Designing a minibinder for a YhcH/YjgK/YiaL family protein

The target is a YhcH/YjgK/YiaL family protein from Lactobacillaceae.

Target sequence: MFLTNKNDSTAKFLATIPAFKPVFDLLNRDDLDNFPLGRFDLTNQIFGVAQEFDSLPDDNGRWESHQKNIDIQFVVSGTELIKSTHLDQLIVAEDALKKNDALYYGDFKGNYSRIILRPGDFAIFLPEDAHKPCLQVADSVKVKKIVVKVPYSLVF

Starting binder sequence: RSVLEKLERMMKSHYNSMKNVIEDEEDLEELEKFYERKAKKLKKLKSDEELREEFSEFMKEFRRKFGDPWSEAFQ

In silico complex, binder last:
């Protein structure tokens, strides 16, 4: 799992990975506040979704992981909490791999990281990185976020 | 703001997020009917506990029926 800002050294290092180049070209645009909501393609193998939503209480979040795609979550506006842990701490509650490239998990009593994303911040979740996204930090706020799916086989 | 108003706003925002990725008109109609039914039910509840339980059921059913906005089913 990576957590960085688009302007920071970790992001610049990640941008040298060829498969991530189109993603970082997107994230470095100055007009993302006006980026159209909905689904878009970056390449024939890489797609994304621009979303707006109100952040959720923890009880309404859901733990998930993805096997086919690397999951890149970038905050355009607002503030989002994402919880992250290694998938080996979790028990699969629903297998949606064919439908959504997703495994969904029940709650657990283990350790996790709290990842707070502000405008310009992003996280990268690899297949082993289970995450509980869309959460409020303190109060529910409107979040604009761009989610990008990059096939794991393009990077590894 | 009241618990009802907060949960109504949250329900609407998640409905709109999914609406932005669905292209099939029959699927959009199904989503709208689902949202309208759940929004109406939420307005009838009296206690904060009932409201939170109904919102939790909305999120579970919503995800089961329509998935996530990033689902490959919308490609």
């Amino acid at each position: 799992m990576f957590l960085t800002n688009k302007n920071d050294s970790t992001a610049k290092f990640l941008a040298t990975i060829p498969a991530f180049k189109p993603v970082f070209d997107l994230l470095n645009r100055d007009d993302l506040d006006n980026f159209p909501l909905g689904r878009f393609d970056l390449t024939n193998q890489i797609f994304g979704v621009a979303q707006e939503f109100d952040s959720l209480p923890d009880d309404n979040g859901r733990w998930e992981s993805h096997q086919k795609n690397i999951d890149i979550q970038f905050v355009v506006s607002g503030t989002e909490l994402i919880k992250s842990t290694h998938l080996d701490q979790l028990i699969v509650a629903e297998d949606a791999l064919k439908k959504n490239d997703a495994l969904y998990y029940g709650d657990f009593k283990g350790n996790y990281s709290r990842i707070i994303l502000r405008p310009g911040d992003f996280a990268i979740f690899l297949p082993e990185d289970a995450h509980k996204p869309c959460l409020q930090v303190a109060d529910s706020v409107k979040v604009k976020k761009i989610v990008v799916k990059v096939p794991y086989s393009l990077v590894f | 703001r009241s618990v009802l108003e907060k949960l109504e706003r949250m329900m609407k925002s998640h409905y709109n997020s999914m609406k932005n990725v669905i292209e099939d008109e029959e699927d959009l109609e199904e989503l709208e009917k689902f949202y309208e039914r759940k929004a109406k039910k939420l307005k009838k509840l009296k206690s904060d506990e009932e409201l939170r339980e109904e919102f939790s059921e909305f999120m579970k059913e919503f995800r089961r029926k329509f998935g996530d906005p990033w689902s490959e089913a919308f490609q």

All structures and binding effects described here are computed, and none has been measured.

1. The binder's Arg64 grazes target Lys99, while its Glu72 lies against target Phe47, forms a salt bridge with Lys68 and hydrogen-bonds to Asn69. Does the binder bind better with Arg64Pro and Glu72Gln? No, predicted binding is worse, so both are dropped. Pro64 has no lasting contact, and Gln72 only brushes target Asn100. The lost charge could be responsible, as could proline straining a helix.

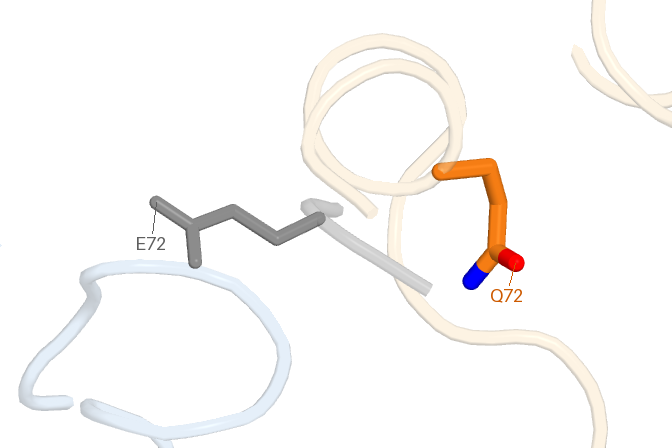
Glu72Gln with the old binder overlaid on the new pose, in the colours used for close-ups (old side chain gray, new orange, target blue), though no target residue is near enough to draw. Throughout, dashed lines are the polar contacts of just the one model drawn; the description keeps to bonds found in a majority of the models.

2. Binder Arg63 hydrogen-bonds to the backbone of target Asn60 and rests against Arg62, despite their like charges. What would you anticipate from Arg63Tyr? A large predicted decline, with no reliable placement on the target. A rigid ring probably cannot reproduce arginine's flexible reach to that backbone.

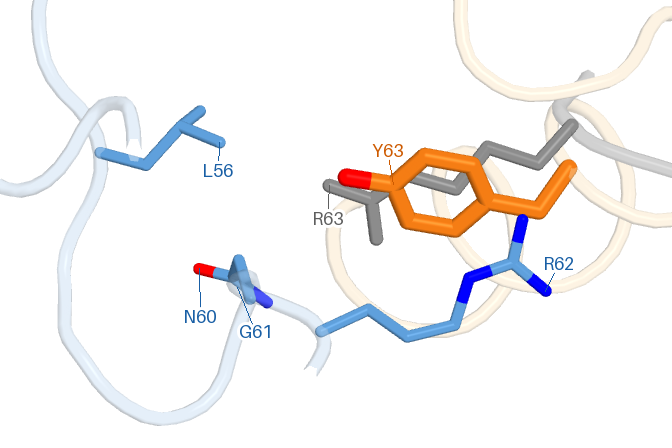
Arg63Tyr with target Leu56, Asn60, Gly61 and Arg62.

3. Binder Lys6 lightly touches target Gln136 and Ser140, and Arg63 bonds to target Asn60. Do Lys6Met and Arg63Leu improve complementarity? No, predicted binding worsens sharply, and the pose becomes uncertain. Leucine's side chain cannot donate a hydrogen bond, which fits the tyrosine result, although Met6 may share the blame.

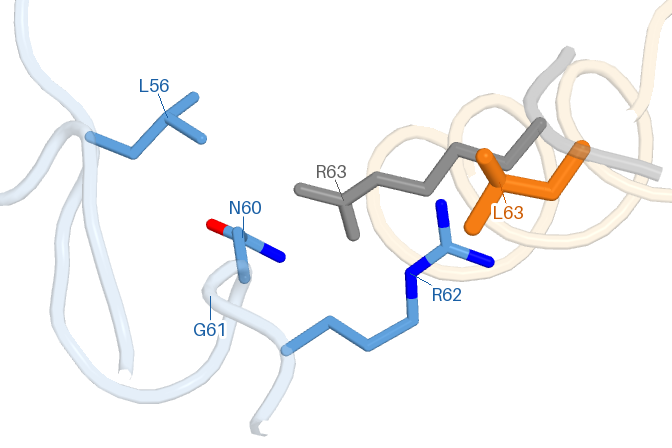
Arg63Leu overlaid on the earlier design's pose, with target Leu56, Asn60, Gly61 and Arg62.

4. Binder Arg9 forms a salt bridge with target Asp54, and Met59 leans on target Leu56. Is binding increased, decreased or unchanged by Arg9His and Met59Asp? Greatly decreased, in the prediction, and no dependable pose emerges. Either could explain it: histidine is shorter and mostly uncharged, and aspartate would put a charge beside a hydrophobic side chain.

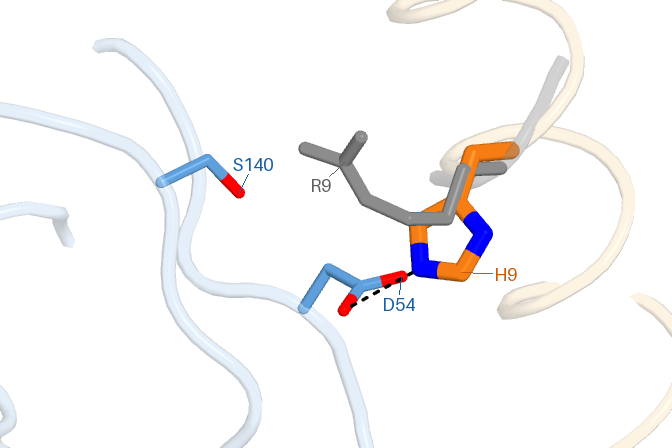
Arg9His with target Asp54 and Ser140.

5. Binder Met10, in the first helix, lies across target Asp54, Leu56 and Pro57. Does the binder bind better with Met10Ile? Yes, it is predicted to bind far better, and this candidate becomes the best design so far. Ile10 meets target Ser140, while binder Asp68 settles against target Tyr104 and binder Glu72 forms a salt bridge with target Lys99. The shorter, branched side chain may let the whole binder seat differently.

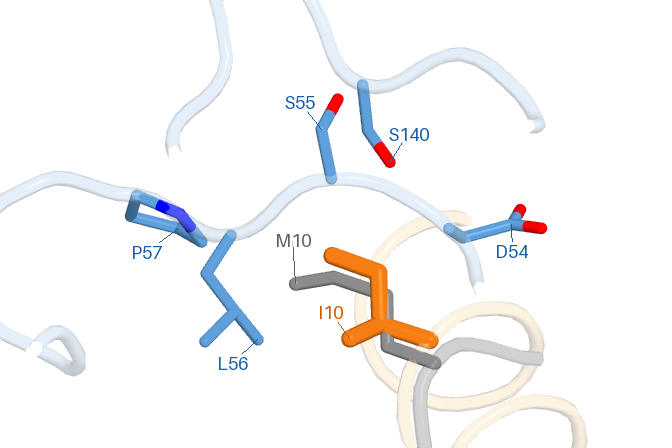
Met10Ile with target Asp54, Ser55, Leu56, Pro57 and Ser140.

6. With Ile10 carried forward, binder Glu72 pairs with target Lys99, and Gln75 touches target Lys99 and Asn100. What would you expect from Glu72Phe and Gln75Met? A steep decline in predicted binding. The pose shifts, Phe72 only skims target Val49 and Gln51, and Met75 finds no steady partner. Binder Lys6 also loses a salt bridge to target Asp139. Hydrophobic side chains probably suit this polar patch poorly.

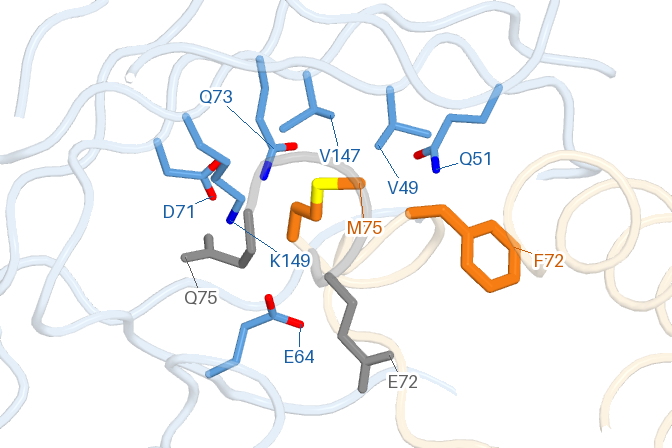
Gln75Met and Glu72Phe, with the old binder overlaid on the new pose, near target Val49, Gln51, Glu64, Asp71, Gln73, Val147 and Lys149.

7. Binder Ser17 makes only slight contact with target Glu52. Does Ser17Thr improve the fit? No, computed binding is much worse. Thr17 gains a hydrogen bond to the Glu52 backbone, but binder Phe55 leaves target Leu56, and binder Asp68 leaves target Tyr104. The extra methyl group may nudge the helix, costing more than the new bond returns.

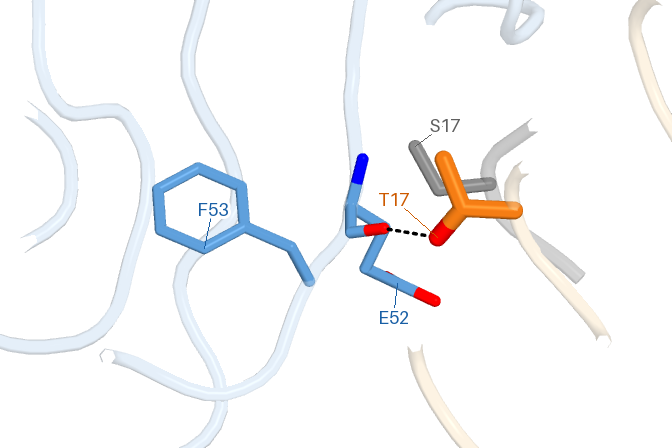
Ser17Thr with target Glu52 and Phe53.

8. Binder Lys6 bonds to target Gln136, pairs with Asp139 and touches Ser140, while Trp70 rests on target Gln51, Phe53 and Cys134. How would you classify the effect of Lys6Glu and Trp70Phe? Predicted binding is strongly decreased. Phe70 keeps the same neighbours, but Glu6 now faces Asp139 with a like charge, and the binder's Phe55 and Asp68 lose the same partners again. Repulsion is a likely cause, though the smaller ring may contribute.

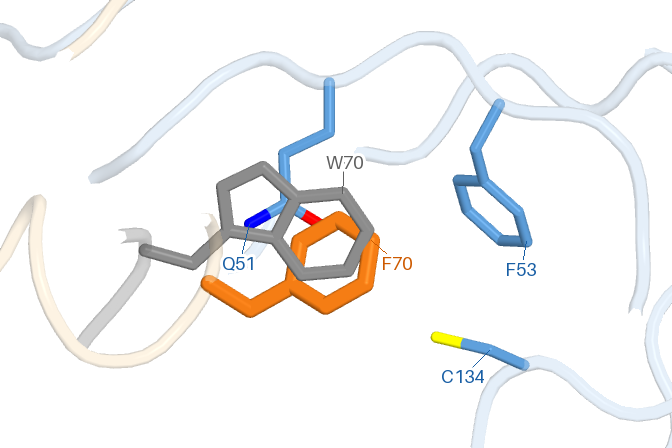
Trp70Phe with target Gln51, Phe53 and Cys134.

9. Binder Glu54, in the third helix, has no lasting contact with the target. Is binding better with Glu54His? No, it is predicted to be worse. His54 makes no steady contact either. Binder Ser17 and Asn20 gain hydrogen bonds, while Phe55 and Asp68 again lose their hold on target Leu56 and Tyr104. The contacts do not explain how this mutation acts.

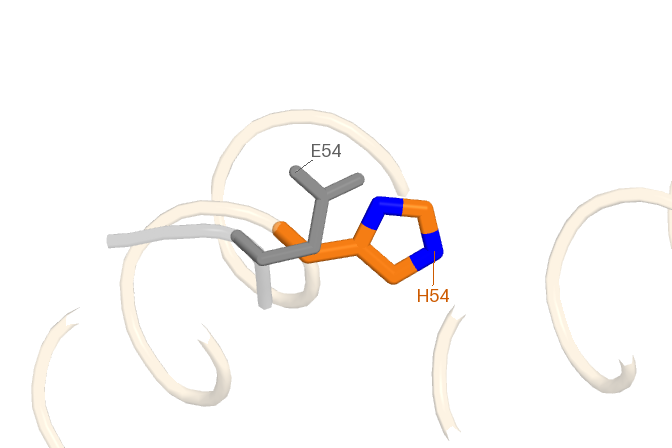
Glu54His, with no target residue near enough to draw.

10. Binder Val21 brushes target Gly38 and Val49, and Glu72 pairs with target Lys99. What outcome would you anticipate from Val21Asn and Glu72Asp? A large predicted decline, leaving the binder's position in doubt. Aspartate keeps the charge but may lack the reach, and asparagine is a poorer helix former that brings polarity to a nonpolar contact. Their effects cannot be separated.

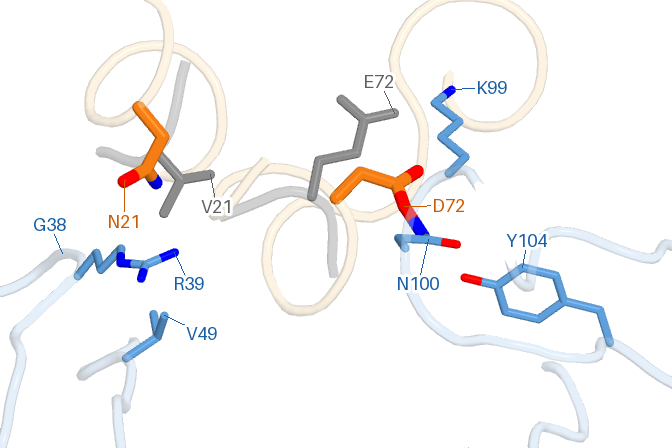
Glu72Asp and Val21Asn with target Gly38, Arg39, Val49, Lys99, Asn100 and Tyr104.

11. Binder Ser13 nestles against target Phe53 and Asp54, hydrogen-bonding to the Asp54 backbone. Does Ser13Gly improve complementarity? No, modelled binding worsens greatly. Gly13 just grazes target Glu52 and Asp54, and the binder's contacts from Phe55 to target Leu56 and from Asp68 to target Tyr104 disappear. Serine's hydroxyl probably anchors the helix, which glycine may also loosen.

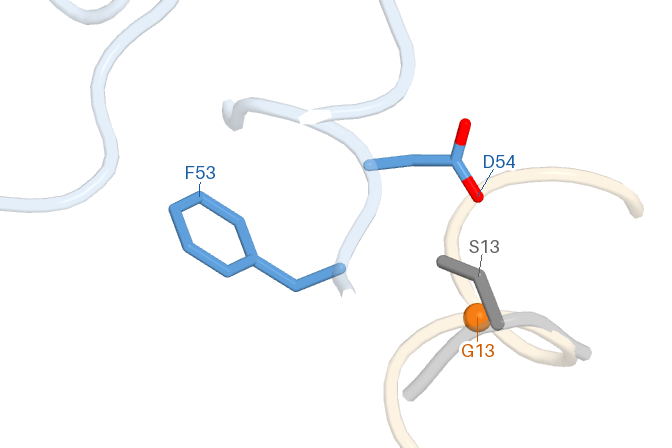
Ser13Gly with target Phe53 and Asp54.

12. Binder Arg63 bonds to the backbone of target Asn60, and Glu72 pairs with target Lys99. Do Arg63Gly and Glu72Lys increase binding, decrease it or leave it unchanged? They decrease it sharply in the model, which yields no trustworthy pose. Glycine removes the arginine's hydrogen bond, and lysine would turn attraction into repulsion, so either might suffice.

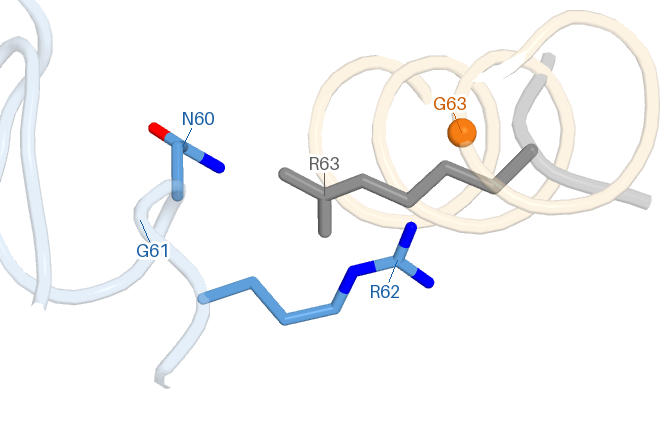
Arg63Gly with target Asn60, Gly61 and Arg62.

13. Binder Ser13 sits against target Phe53 and Asp54, and Phe55 covers target Leu56 and Asn60. Does the binder do better with Ser13Lys and Phe55Gln? No, predicted binding is far worse, and the arrangement is uncertain. Lysine may be too long for serine's niche, while glutamine gives up an aromatic surface suited to Leu56.

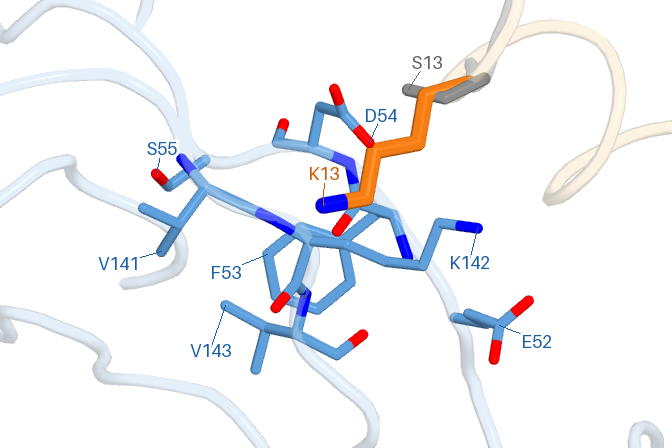
Ser13Lys overlaid on the earlier design's pose, with target Glu52, Phe53, Asp54, Ser55, Val141, Lys142 and Val143.

14. Binder Asn20 rests against target Leu37. What would you expect if you tried Asn20Glu? A large fall in predicted binding. Glu20 hardly reaches Leu37. Binder Met59 gains contact with target Asn60, but binder Ser13, Phe55 and Asp68 lose interactions with target Phe53, Leu56 and Tyr104, respectively. A charge beside the leucine may unsettle the helix's placement.

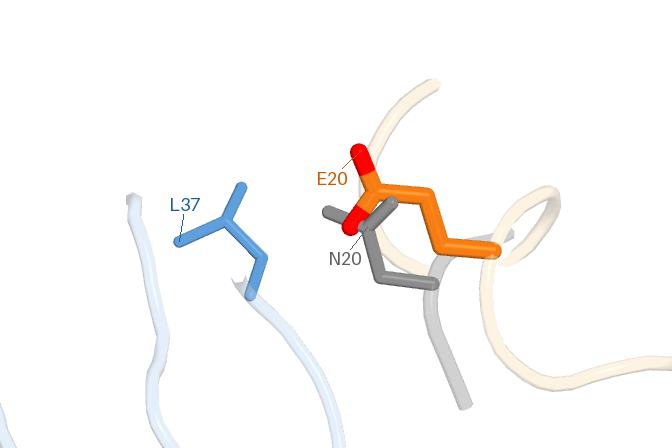
Asn20Glu with target Leu37.

15. Binder His14 currently has no steady partner, and Gln75 touches target Lys99 and Asn100. Do His14Phe and Gln75Asp improve complementarity? Yes, predicted binding improves, making this the best design so far. Phe14 fits against target Phe53 and Leu56, while Asp75 has no lasting contact. Binder Ser17 and Asn20 bond to target Gln51, and binder Trp70 reaches target Lys145. The hydrophobic ring plausibly helps, though neither mutation is tested alone. Binder Asp68 leaves target Tyr104 here too, so that contact seems dispensable.

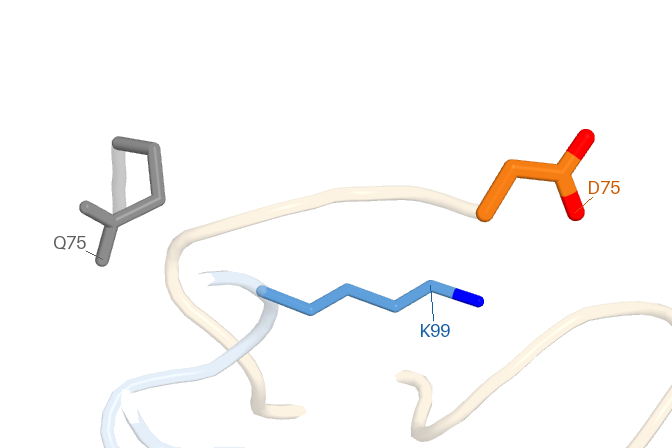
Gln75Asp, with the old binder overlaid on the new pose, near target Lys99.

16. With Phe14 and Asp75 also carried forward, binder Lys43 makes no steady contact, and Phe55 covers target Leu56 and Asn60. How would you classify the effect of Lys43Arg and Phe55Leu? Binding is predicted to be greatly decreased. Arg43 still has no partner, and Leu55 keeps Asn60 but loses Leu56. The smaller side chain at position 55 is the likelier cause, although an indirect effect of Arg43 remains possible.

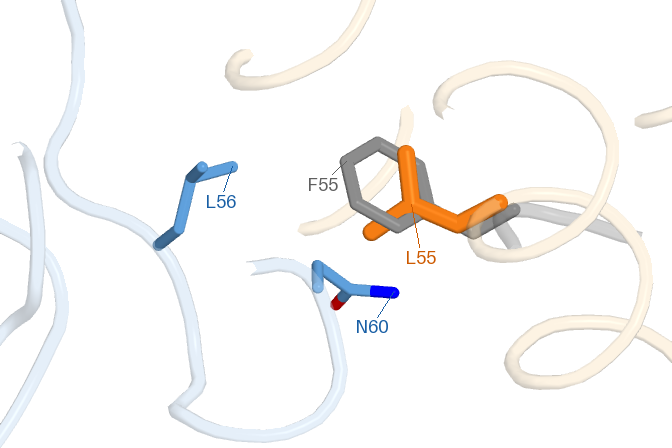
Phe55Leu with target Leu56 and Asn60.

17. Binder Ile10 touches target Asp54 and Ser140, and Phe55 lies over target Leu56 and Asn60. Does the binder bind better with Ile10Met and Phe55Asn? No, predicted binding is far worse, with no convincing pose. This undoes the earlier helpful mutation and puts a small polar group in place of the ring, so both probably contribute.

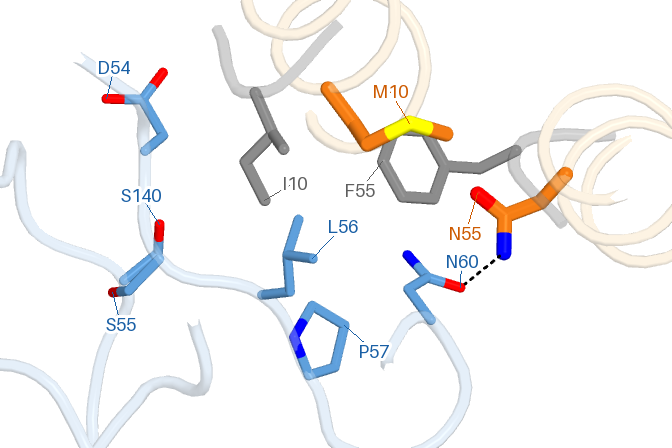
Ile10Met and Phe55Asn with target Asp54, Ser55, Leu56, Pro57, Asn60 and Ser140.

The best design overall is candidate 15, carrying Met10Ile, His14Phe and Gln75Asp. It is predicted to bind far better than the start, and its interface is modelled with confidence.

Final binder sequence: RSVLEKLERIMKSFYNSMKNVIEDEEDLEELEKFYERKAKKLKKLKSDEELREEFSEFMKEFRRKFGDPWSEAFD

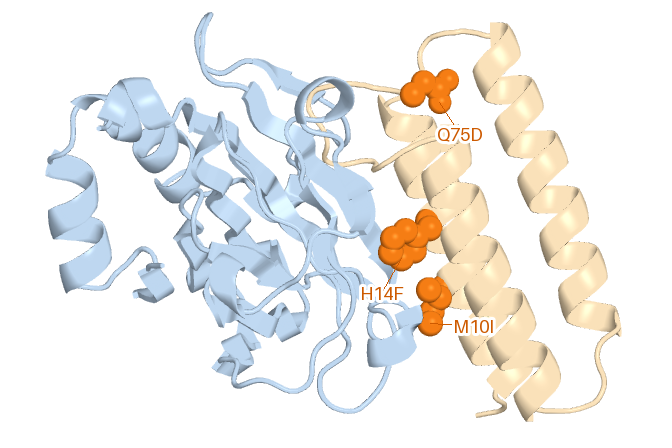
The final complex, with the target pale blue, the binder pale orange and side chains that differ from the start as orange spheres.

What does this target want from a binder? The predictions favor hydrophobic cover for target Phe53 and Leu56: binder Phe14 touches both, and Phe55 and Met59 add to the cover on Leu56. They favor branched isoleucine over methionine at binder position 10, the only improvement traced to a single mutation.

Along the first helix, they favor small polar side chains, with binder Ser13 bonding to the backbone of target Asp54, and Ser17 and Asn20 meeting target Gln51. Positive charges at binder positions 6 and 9 complement target Asp139 and Asp54. Farther along, binder Arg63 reaches the backbone of target Asn60, Trp70 spreads over the target's strands around Gln51 and Phe53, and Glu72 ends up beside target Phe47 and Asn69. The support for Lys6, Arg9, Phe55, Met59, Trp70 and Glu72 comes from paired mutations and is less certain.

The predictions argue against replacing the binder's Arg63, shrinking Phe55, removing the hydroxyl of Ser13, branching position 17 or placing an acid at 6 or 20. Even a position with no steady target contact, such as binder Glu54, may not be free to change.